Engineer: The target is a MarR-type helix-turn-helix protein from Cellvibrionales, possibly just one domain of it. The site is mostly helical, with a loop and some strand, and the binder is a nanobody.

Target sequence: MNKPVAEESGSAQSLMGIPTAVDLLPYLMNRLTSKINRMWLLELRPHGLTIPRWQVLSILKVMDGCRIGELAEMAGSEQAVLSRVVDQMQRDGLIERRPAAEDSRATEVWITPSGDSLYQQLLPQAARHVDRLVRAFDDGEASQMAQSLEKMLDDIAGQ

Starting nanobody: QVQLVESGGGLVQAGGSLRLSCAASERISSFPAMGWFRQAPGKEREFVAAIVKNGRYTDYADSVKGRFTISRDNNKNTISLQMNSLKPEDTAVYYCAASRNPFGIDNLNLYLHWGQGTQVTVSS

Predicted structure:
């Protein structure tokens, strides 16, 4: 059952059980993330990396020396899960823990030269991966998508 | 909502210096990235400088590198821009901005919180 055209009609159509494109956003985002991660893992696995390990390296490249809690928040991961990832990466020599200067009971996570070298080695592959993901878009569309996603994340963080 | 308020703008002769300051209504520790952008009359807003939360990573537009220094004081809840060796082409309205995204700190599209701006005019 369709209402006469109005800007609110999409909500009425959804209530009648007919999903609009906007109603599919959670499904589309989840399915896209699954496919993106599968593709990227194929590139990471030969280097002993997983998606969470790549995320840790990426974050430390812009916020080296952050706390495990901060790292987990930026990676979108539970802290206990991320702590195990950090343990594994430390054992592999990719990162190290240091006591915080302000509070020696608090621990900072730092990228090592080996971790940095691995990150740098993979930057061309990461760039090509992004190019593949956005090749259906022009540069304006890709930038607008990034901005739209950032708006959603910012709004959620403010709640 | 965070409110950002710039100060320290004004008129200065070429070769001179100014220090801009930006005060925030919320703790700036909530924003992994903060930065300065500028807009000259008739031009698009452009990146000037940015700094991450822990102060260990900064980025500068090529046109200001070596002349401008960004700093961040989480205790005073401010960021600052020291502008040295000013040139007439530095004349613009300067905006403070904040982002919850620590990546791409030179990308204005990722900054969703902006101040009202302060005018900097460099006379020759």
């Amino acid at each position: 059952m369709n209402k006469p055209v109005a800007e609110e009609s999409g909500s009425a159509q959804s209530l009648m059980g007919i999903p609009t494109a906007v109603d599919l956003l959670p499904y589309l985002m989840n399915r896209l993330t699954s496919k993106i991660n599968r593709m990227w893992l194929l590139e990471l696995r030969p280097h002993g990396l997983t998606i969470p390990r790549w995320q840790v390296l990426s974050i430390l490249k812009v916020m080296d020396g952050c706390r495990i809690g901060e790292l987990a928040e930026m990676a979108g991961s539970e802290q206990a899960v991320l702590s195990r990832v950090v343990d594994q990466m430390q054992r592999d020599g990719l990162i190290e823990r240091r006591p915080a200067a302000e509070d020696s009971r608090a621990t900072e996570v730092w990228i090592t030269p080996s971790g940095d070298s691995l990150y740098q080695q993979l930057l061309p592959q990461a760039a090509r991966h992004v190019d593949r993901l956005v090749r259906a878009f022009d540069d304006g569309e890709a930038s607008q998508m990034a901005q739209s996603l950032e708006k959603m994340l910012d709004d959620i963080a403010g709640q | 909502q965070v409110q950002l308020v710039e100060s320290g703008g004004g008129l200065v002769q070429a070769g001179g210096s100014l220090r801009l300051s930006c005060a925030a209504s919320e703790r700036i520790s909530s924003f992994p990235a903060m930065g300065w952008f500028r807009q000259a009359p008739g031009k698009e807003r452009e990146f000037v400088a940015a700094i991450v939360k822990n102060g260990r990573y900064t980025d500068y537009a090529d046109s200001v590198k070596g002349r401008f220094t960004i700093s961040r004081d989480n205790n005073k809840n401010t960021i600052s821009l020291q502008m040295n060796s000013l040139k007439p082409e530095d004349t613009a309205v300067y905006y403070c901005a904040a982002s919850r995204n620590p990546f791409g700190i030179d990308n204005l599209n990722l900054y969703l919180h902006w101040g009202q701006g302060t005018q900097v005019t460099v006379s020759s």

Analyst: All structures and binding effects here are predicted by computation, not measured. Numbering runs sequentially along each chain, without an antibody scheme. The nanobody's CDR2 meets the target around V62, M63 and D64, while CDR3 spans from the target's S58 to its E150 and D154.

Engineer: Each candidate mutates the baseline, the best nanobody so far. What about V52T/L112R? In CDR2, V52 rests on the target's M63; in CDR3, L112 lies against its E150, K151 and D154.

Analyst: The pair is predicted to bind more weakly. T52 shifts to the target's V62, hydrogen bonding to its backbone. R112 keeps leucine's partners but brings positive charge near K151. Lost packing on M63 may matter, though neither mutation is isolated.

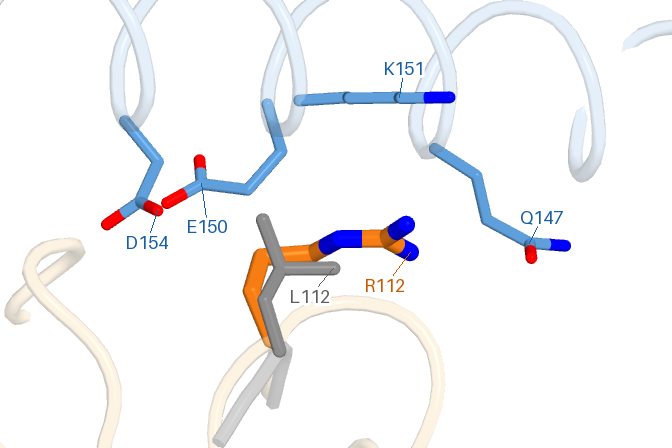
L112R beside the target's Q147, E150, K151 and D154, with the old side chain gray, the new one orange and target residues blue. Each close-up shows one of several predicted models, with close polar atoms joined by dashes; a bond that most other predictions lack is treated as absent in the text.

Engineer: And Y57R/N109G? Y57 in CDR2 touches the target's V62, and N109 in CDR3 contacts its Q147, including a backbone hydrogen bond.

Analyst: This is expected to be a stronger binder and becomes the baseline. R57 stays on V62, while G109 nearly lets go of Q147. The nanobody's R56 gains a salt bridge to the target's E108 and a hydrogen bond to its G65 backbone, which may explain the gain.

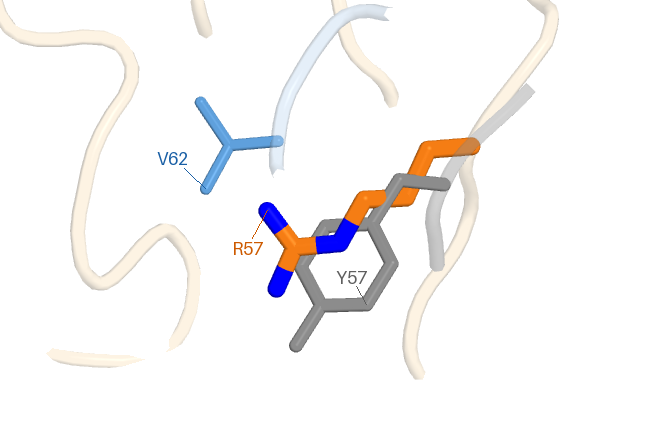
Y57R beside the target's V62.

Engineer: How does N54M/L110I fare? N54 in CDR2 touches the target's M63 and hydrogen bonds to its D64 backbone. L110 in CDR3 leans on its E150.

Analyst: It is predicted to bind far more weakly. M54 only grazes the target's G65 and E108, and I110 hardly reaches E150. Methionine cannot replace the amide's hydrogen bond, a plausible part of the loss.

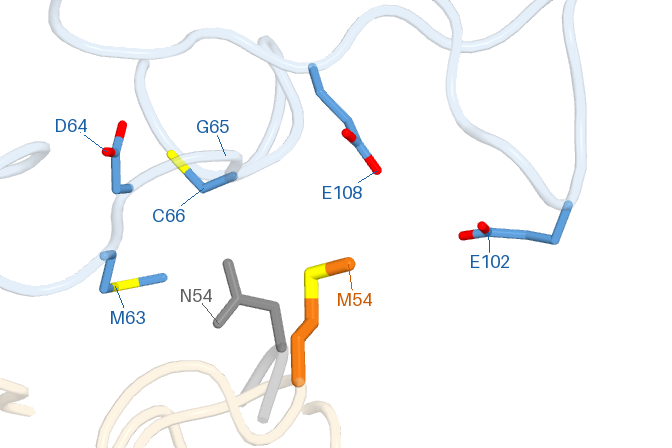
N54M near the target's M63, D64, G65 and E108.

Engineer: What if those same residues change by N54R/L110V?

Analyst: A much weaker binder is expected. R54 forms salt bridges with the target's E70 and E102 but sits against its positively charged R67, and V110 has no lasting contact. The new bridges apparently cannot make up for the original contacts.

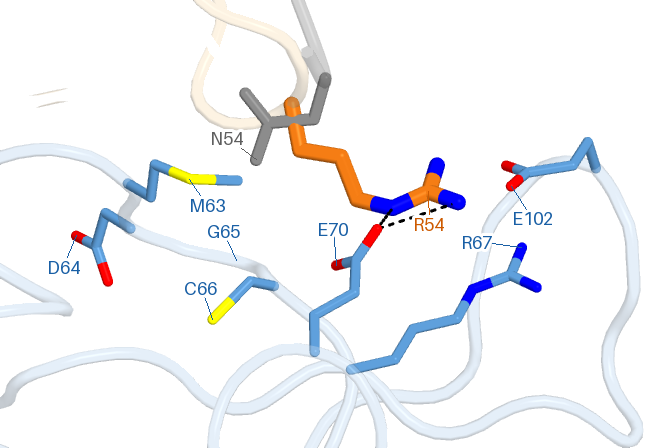
N54R near the target's D64, R67, E70 and E102.

Engineer: Consider V52I/R56N. V52 sits on the target's M63, and R56 engages its G65, E108 and W110.

Analyst: Together they are expected to hurt. I52 still touches M63, but N56 holds nothing steadily. Being short and neutral, asparagine probably cannot replace arginine's reach and charge.

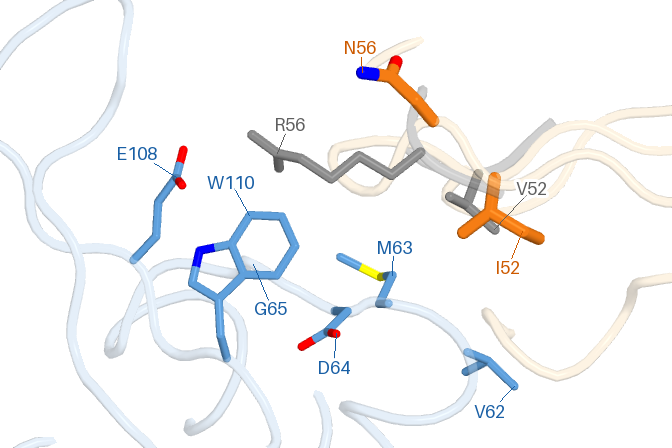
R56N and V52I near the target's M63, G65, E108 and W110.

Engineer: What does P102G do alone? That CDR3 proline lies against the target's M74.

Analyst: It is expected to hurt badly. G102 merely brushes the target's V62, and the nanobody's R57, N101 and L110 lose packing too. Proline's rigid ring likely shapes the loop as well as supplying nonpolar surface.

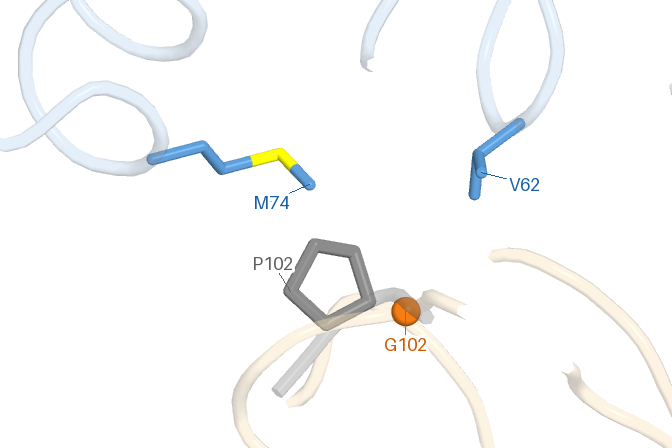
P102G beside the target's V62 and M74.

Engineer: And R57S/L110G, where R57 touches the target's V62 and L110 its E150?

Analyst: The prediction is far weaker binding. S57 hydrogen bonds to the V62 backbone, but G110 scarcely meets E150, and the nanobody's L112 slips off the target's D154. Shrinking both side chains probably removes too much packing.

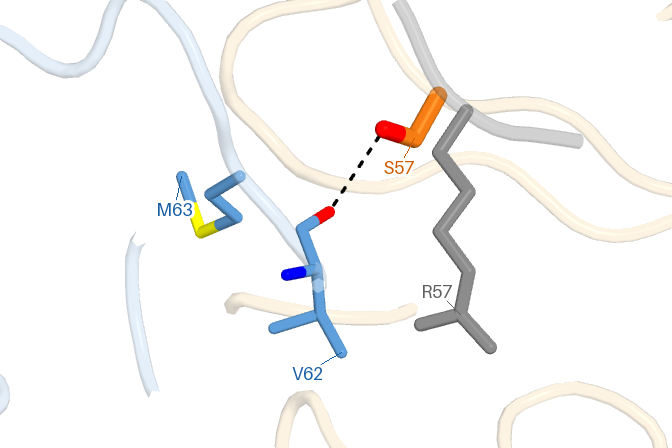
R57S beside the target's V62 and M63.

Engineer: Take S99N/F103D in CDR3. S99 grazes the target's E150, while F103 nestles against its S58, I59 and V62.

Analyst: This candidate is predicted to bind much more weakly. Its placement is too uncertain to read contacts from. Putting a charge in place of an aromatic ring at a largely nonpolar patch is a likely cause, though S99N may contribute.

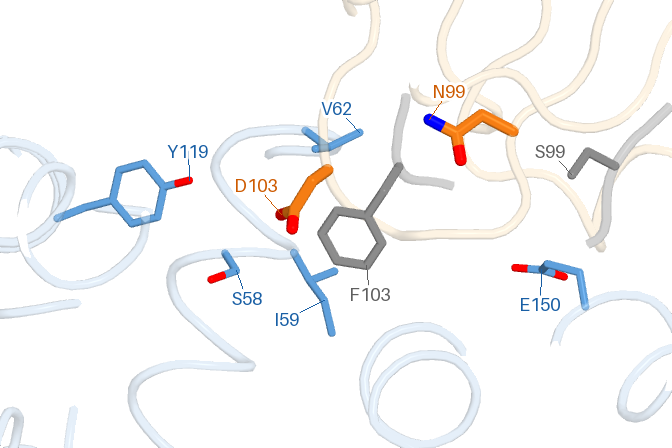
F103D and S99N with the target's S58, I59, V62 and E150.

Engineer: What about K53E/S99K? K53 in CDR2 touches the target's M63 and forms a salt bridge with its E70; S99 has just that faint E150 contact.

Analyst: They are expected to hurt greatly. E53 keeps M63 but faces E70 with the same charge, likely turning attraction into repulsion. K99 finds no stable partner, and the nanobody's N101 and L110 lose packing on E150.

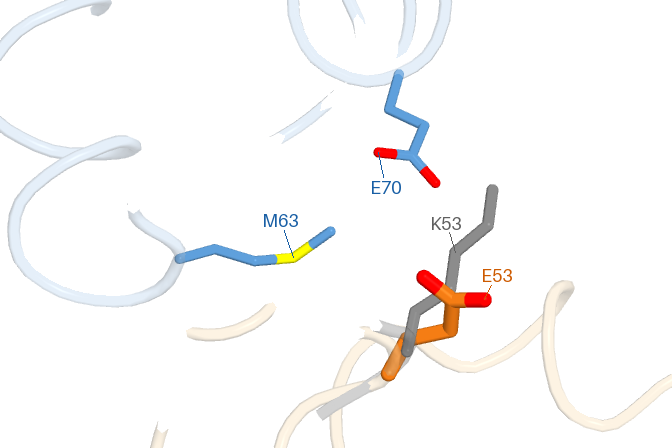
K53E beside the target's M63 and E70.

Engineer: How about R57Y/L110I, again at the residues touching the target's V62 and E150?

Analyst: That is expected to be a weaker binder. Y57 and I110 only skim those partners, and the nanobody's N54 loses contact with the target's M63. Looser packing is a possible reason, but the two effects cannot be separated.

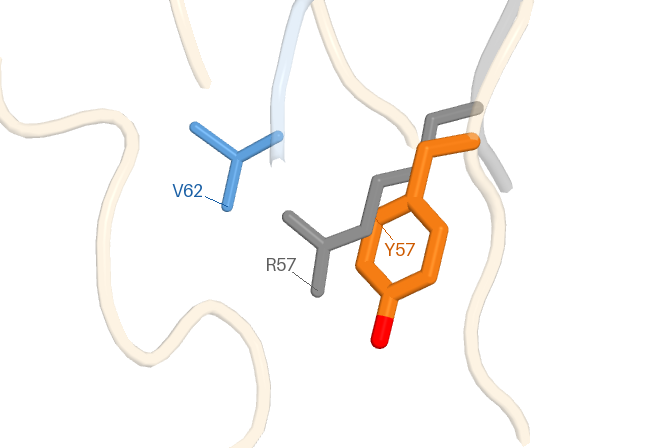
R57Y beside the target's V62.

Engineer: And R56K/L110I? R56 holds the target's G65, E108 and W110, with L110 on its E150.

Analyst: Weaker binding is predicted. K56 preserves the E108 salt bridge and W110 packing but not the G65 hydrogen bond, and I110 again barely meets E150. Charge alone may be insufficient at 56, or isoleucine's branching may fit poorly at 110.

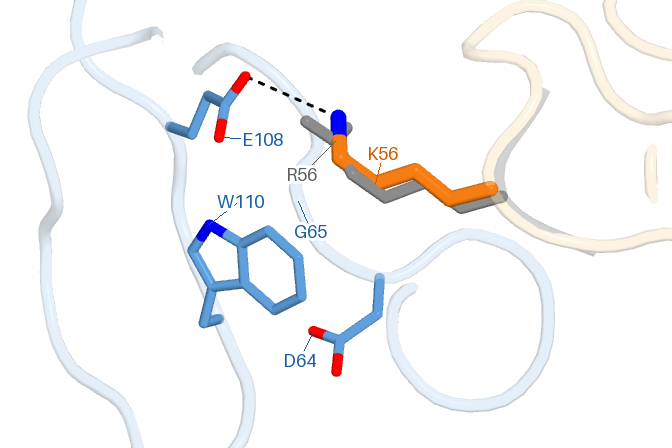
R56K near the target's D64, G65, E108 and W110.

Engineer: What happens with N101S/L112F? N101 in CDR3 packs and hydrogen bonds with the target's E150, and L112 covers its E150, K151 and D154.

Analyst: The combination is expected to hurt. F112 retains leucine's partners, whereas S101 loses the hydrogen bond, perhaps because serine is too short.

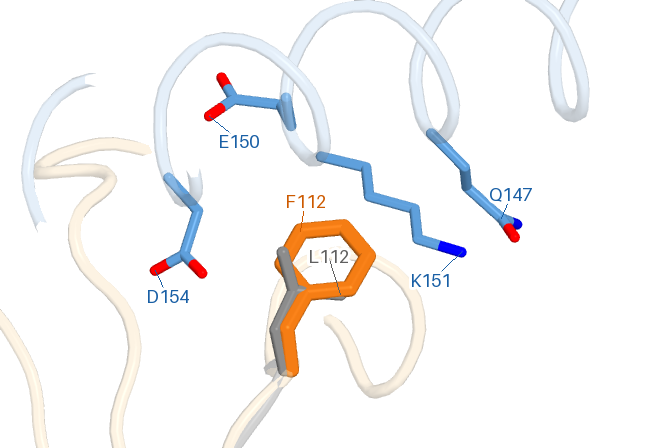
L112F beside the target's E150, K151 and D154.

Engineer: And N101R/L112E, replacing those same contacts with charged residues?

Analyst: It is predicted to bind far more weakly. No reliable pose emerges, so any reason is tentative. Glutamate might be repelled by the target's E150 and D154, and arginine might be too bulky at 101.

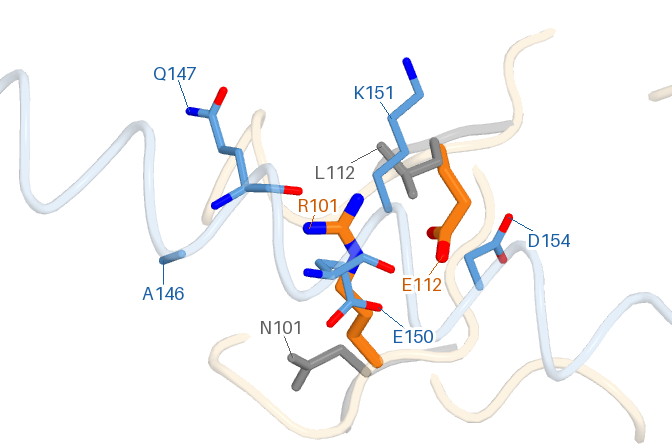
L112E and N101R, overlaid on the baseline's pose, near the target's Q147, E150, K151 and D154.

Engineer: What about P32Y? This CDR1 proline has no consistent target contact.

Analyst: It is predicted to bind more tightly and is carried into the baseline. Y32 packs against the target's M63 and M74 and hydrogen bonds to its E73, while the nanobody's I105 gains contact with the target's V62. Tyrosine seems suited here, offering a ring to the methionines and a hydroxyl to the glutamate.

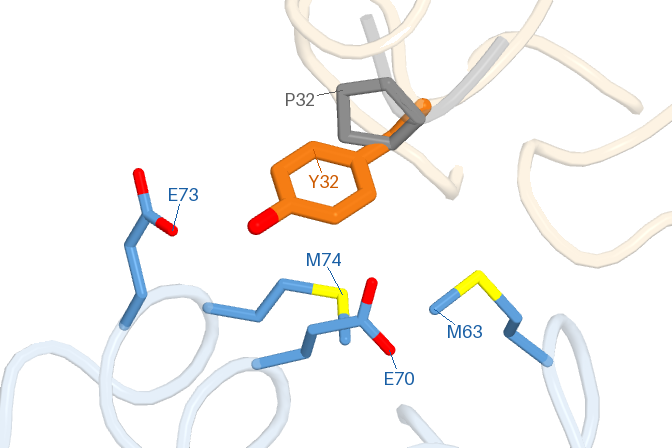
P32Y beside the target's M63, E70, E73 and M74.

Engineer: And I105R/L112R in CDR3? I105 now touches the target's V62, and L112 still lies on its E150, K151 and D154.

Analyst: These are expected to help, and both join the baseline. R105 hardly touches V62, and R112 keeps leucine's partners despite the nearby K151 charge. The nanobody's Y32 and R100 gain packing on the target's E70 and A157, respectively. Added positive charge may suit this acidic site, but the contacts do not settle it, and L112R also appeared in a candidate predicted to be weaker.

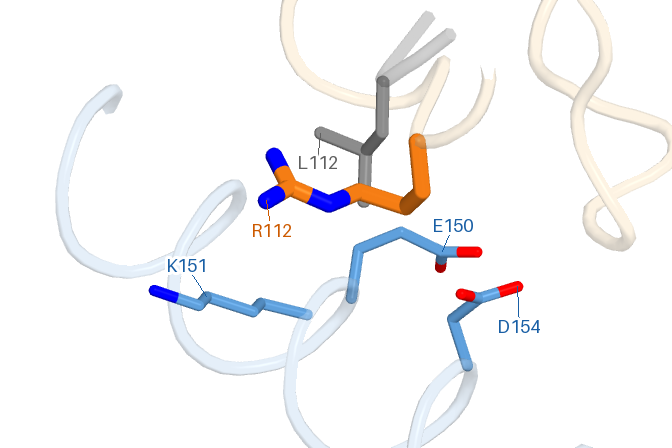
L112R beside the target's E150, K151 and D154.

Engineer: Which design comes out best overall?

Analyst: The one carrying P32Y/Y57R/I105R/N109G/L112R. It is predicted to bind far more tightly than the start, with a confidently modelled interface.

Final nanobody: QVQLVESGGGLVQAGGSLRLSCAASERISSFYAMGWFRQAPGKEREFVAAIVKNGRRTDYADSVKGRFTISRDNNKNTISLQMNSLKPEDTAVYYCAASRNPFGRDNLGLYRHWGQGTQVTVSS

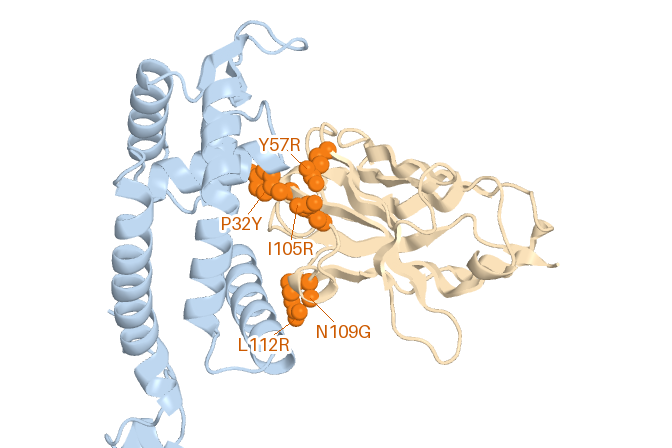
The final complex, with the target pale blue, the nanobody pale orange and side chains that differ from the start as orange spheres.

Engineer: What does this target want from a binder?

Analyst: The predictions favor ring-shaped side chains on its nonpolar patch: the nanobody's Y32 and P102 at the target's M74, and F103 at its I59 and V62. In CDR2 they favor V52 on the target's M63, N54 bonding to its D64 backbone, positive K53 and R56 facing its E70 and E108, and R57 on its V62. Along the target's E150 to D154 stretch, they favor the nanobody's N101 and L110, with R100 and H113 pairing with D154 and room for arginine at 112.

They argue against glycine at binder position 102. Less certainly, since these mutations came in pairs, they disfavor acidic residues at 53, 103 or 112, replacing leucine at 110, and giving up the hydrogen bonds at 54, 56 and 101.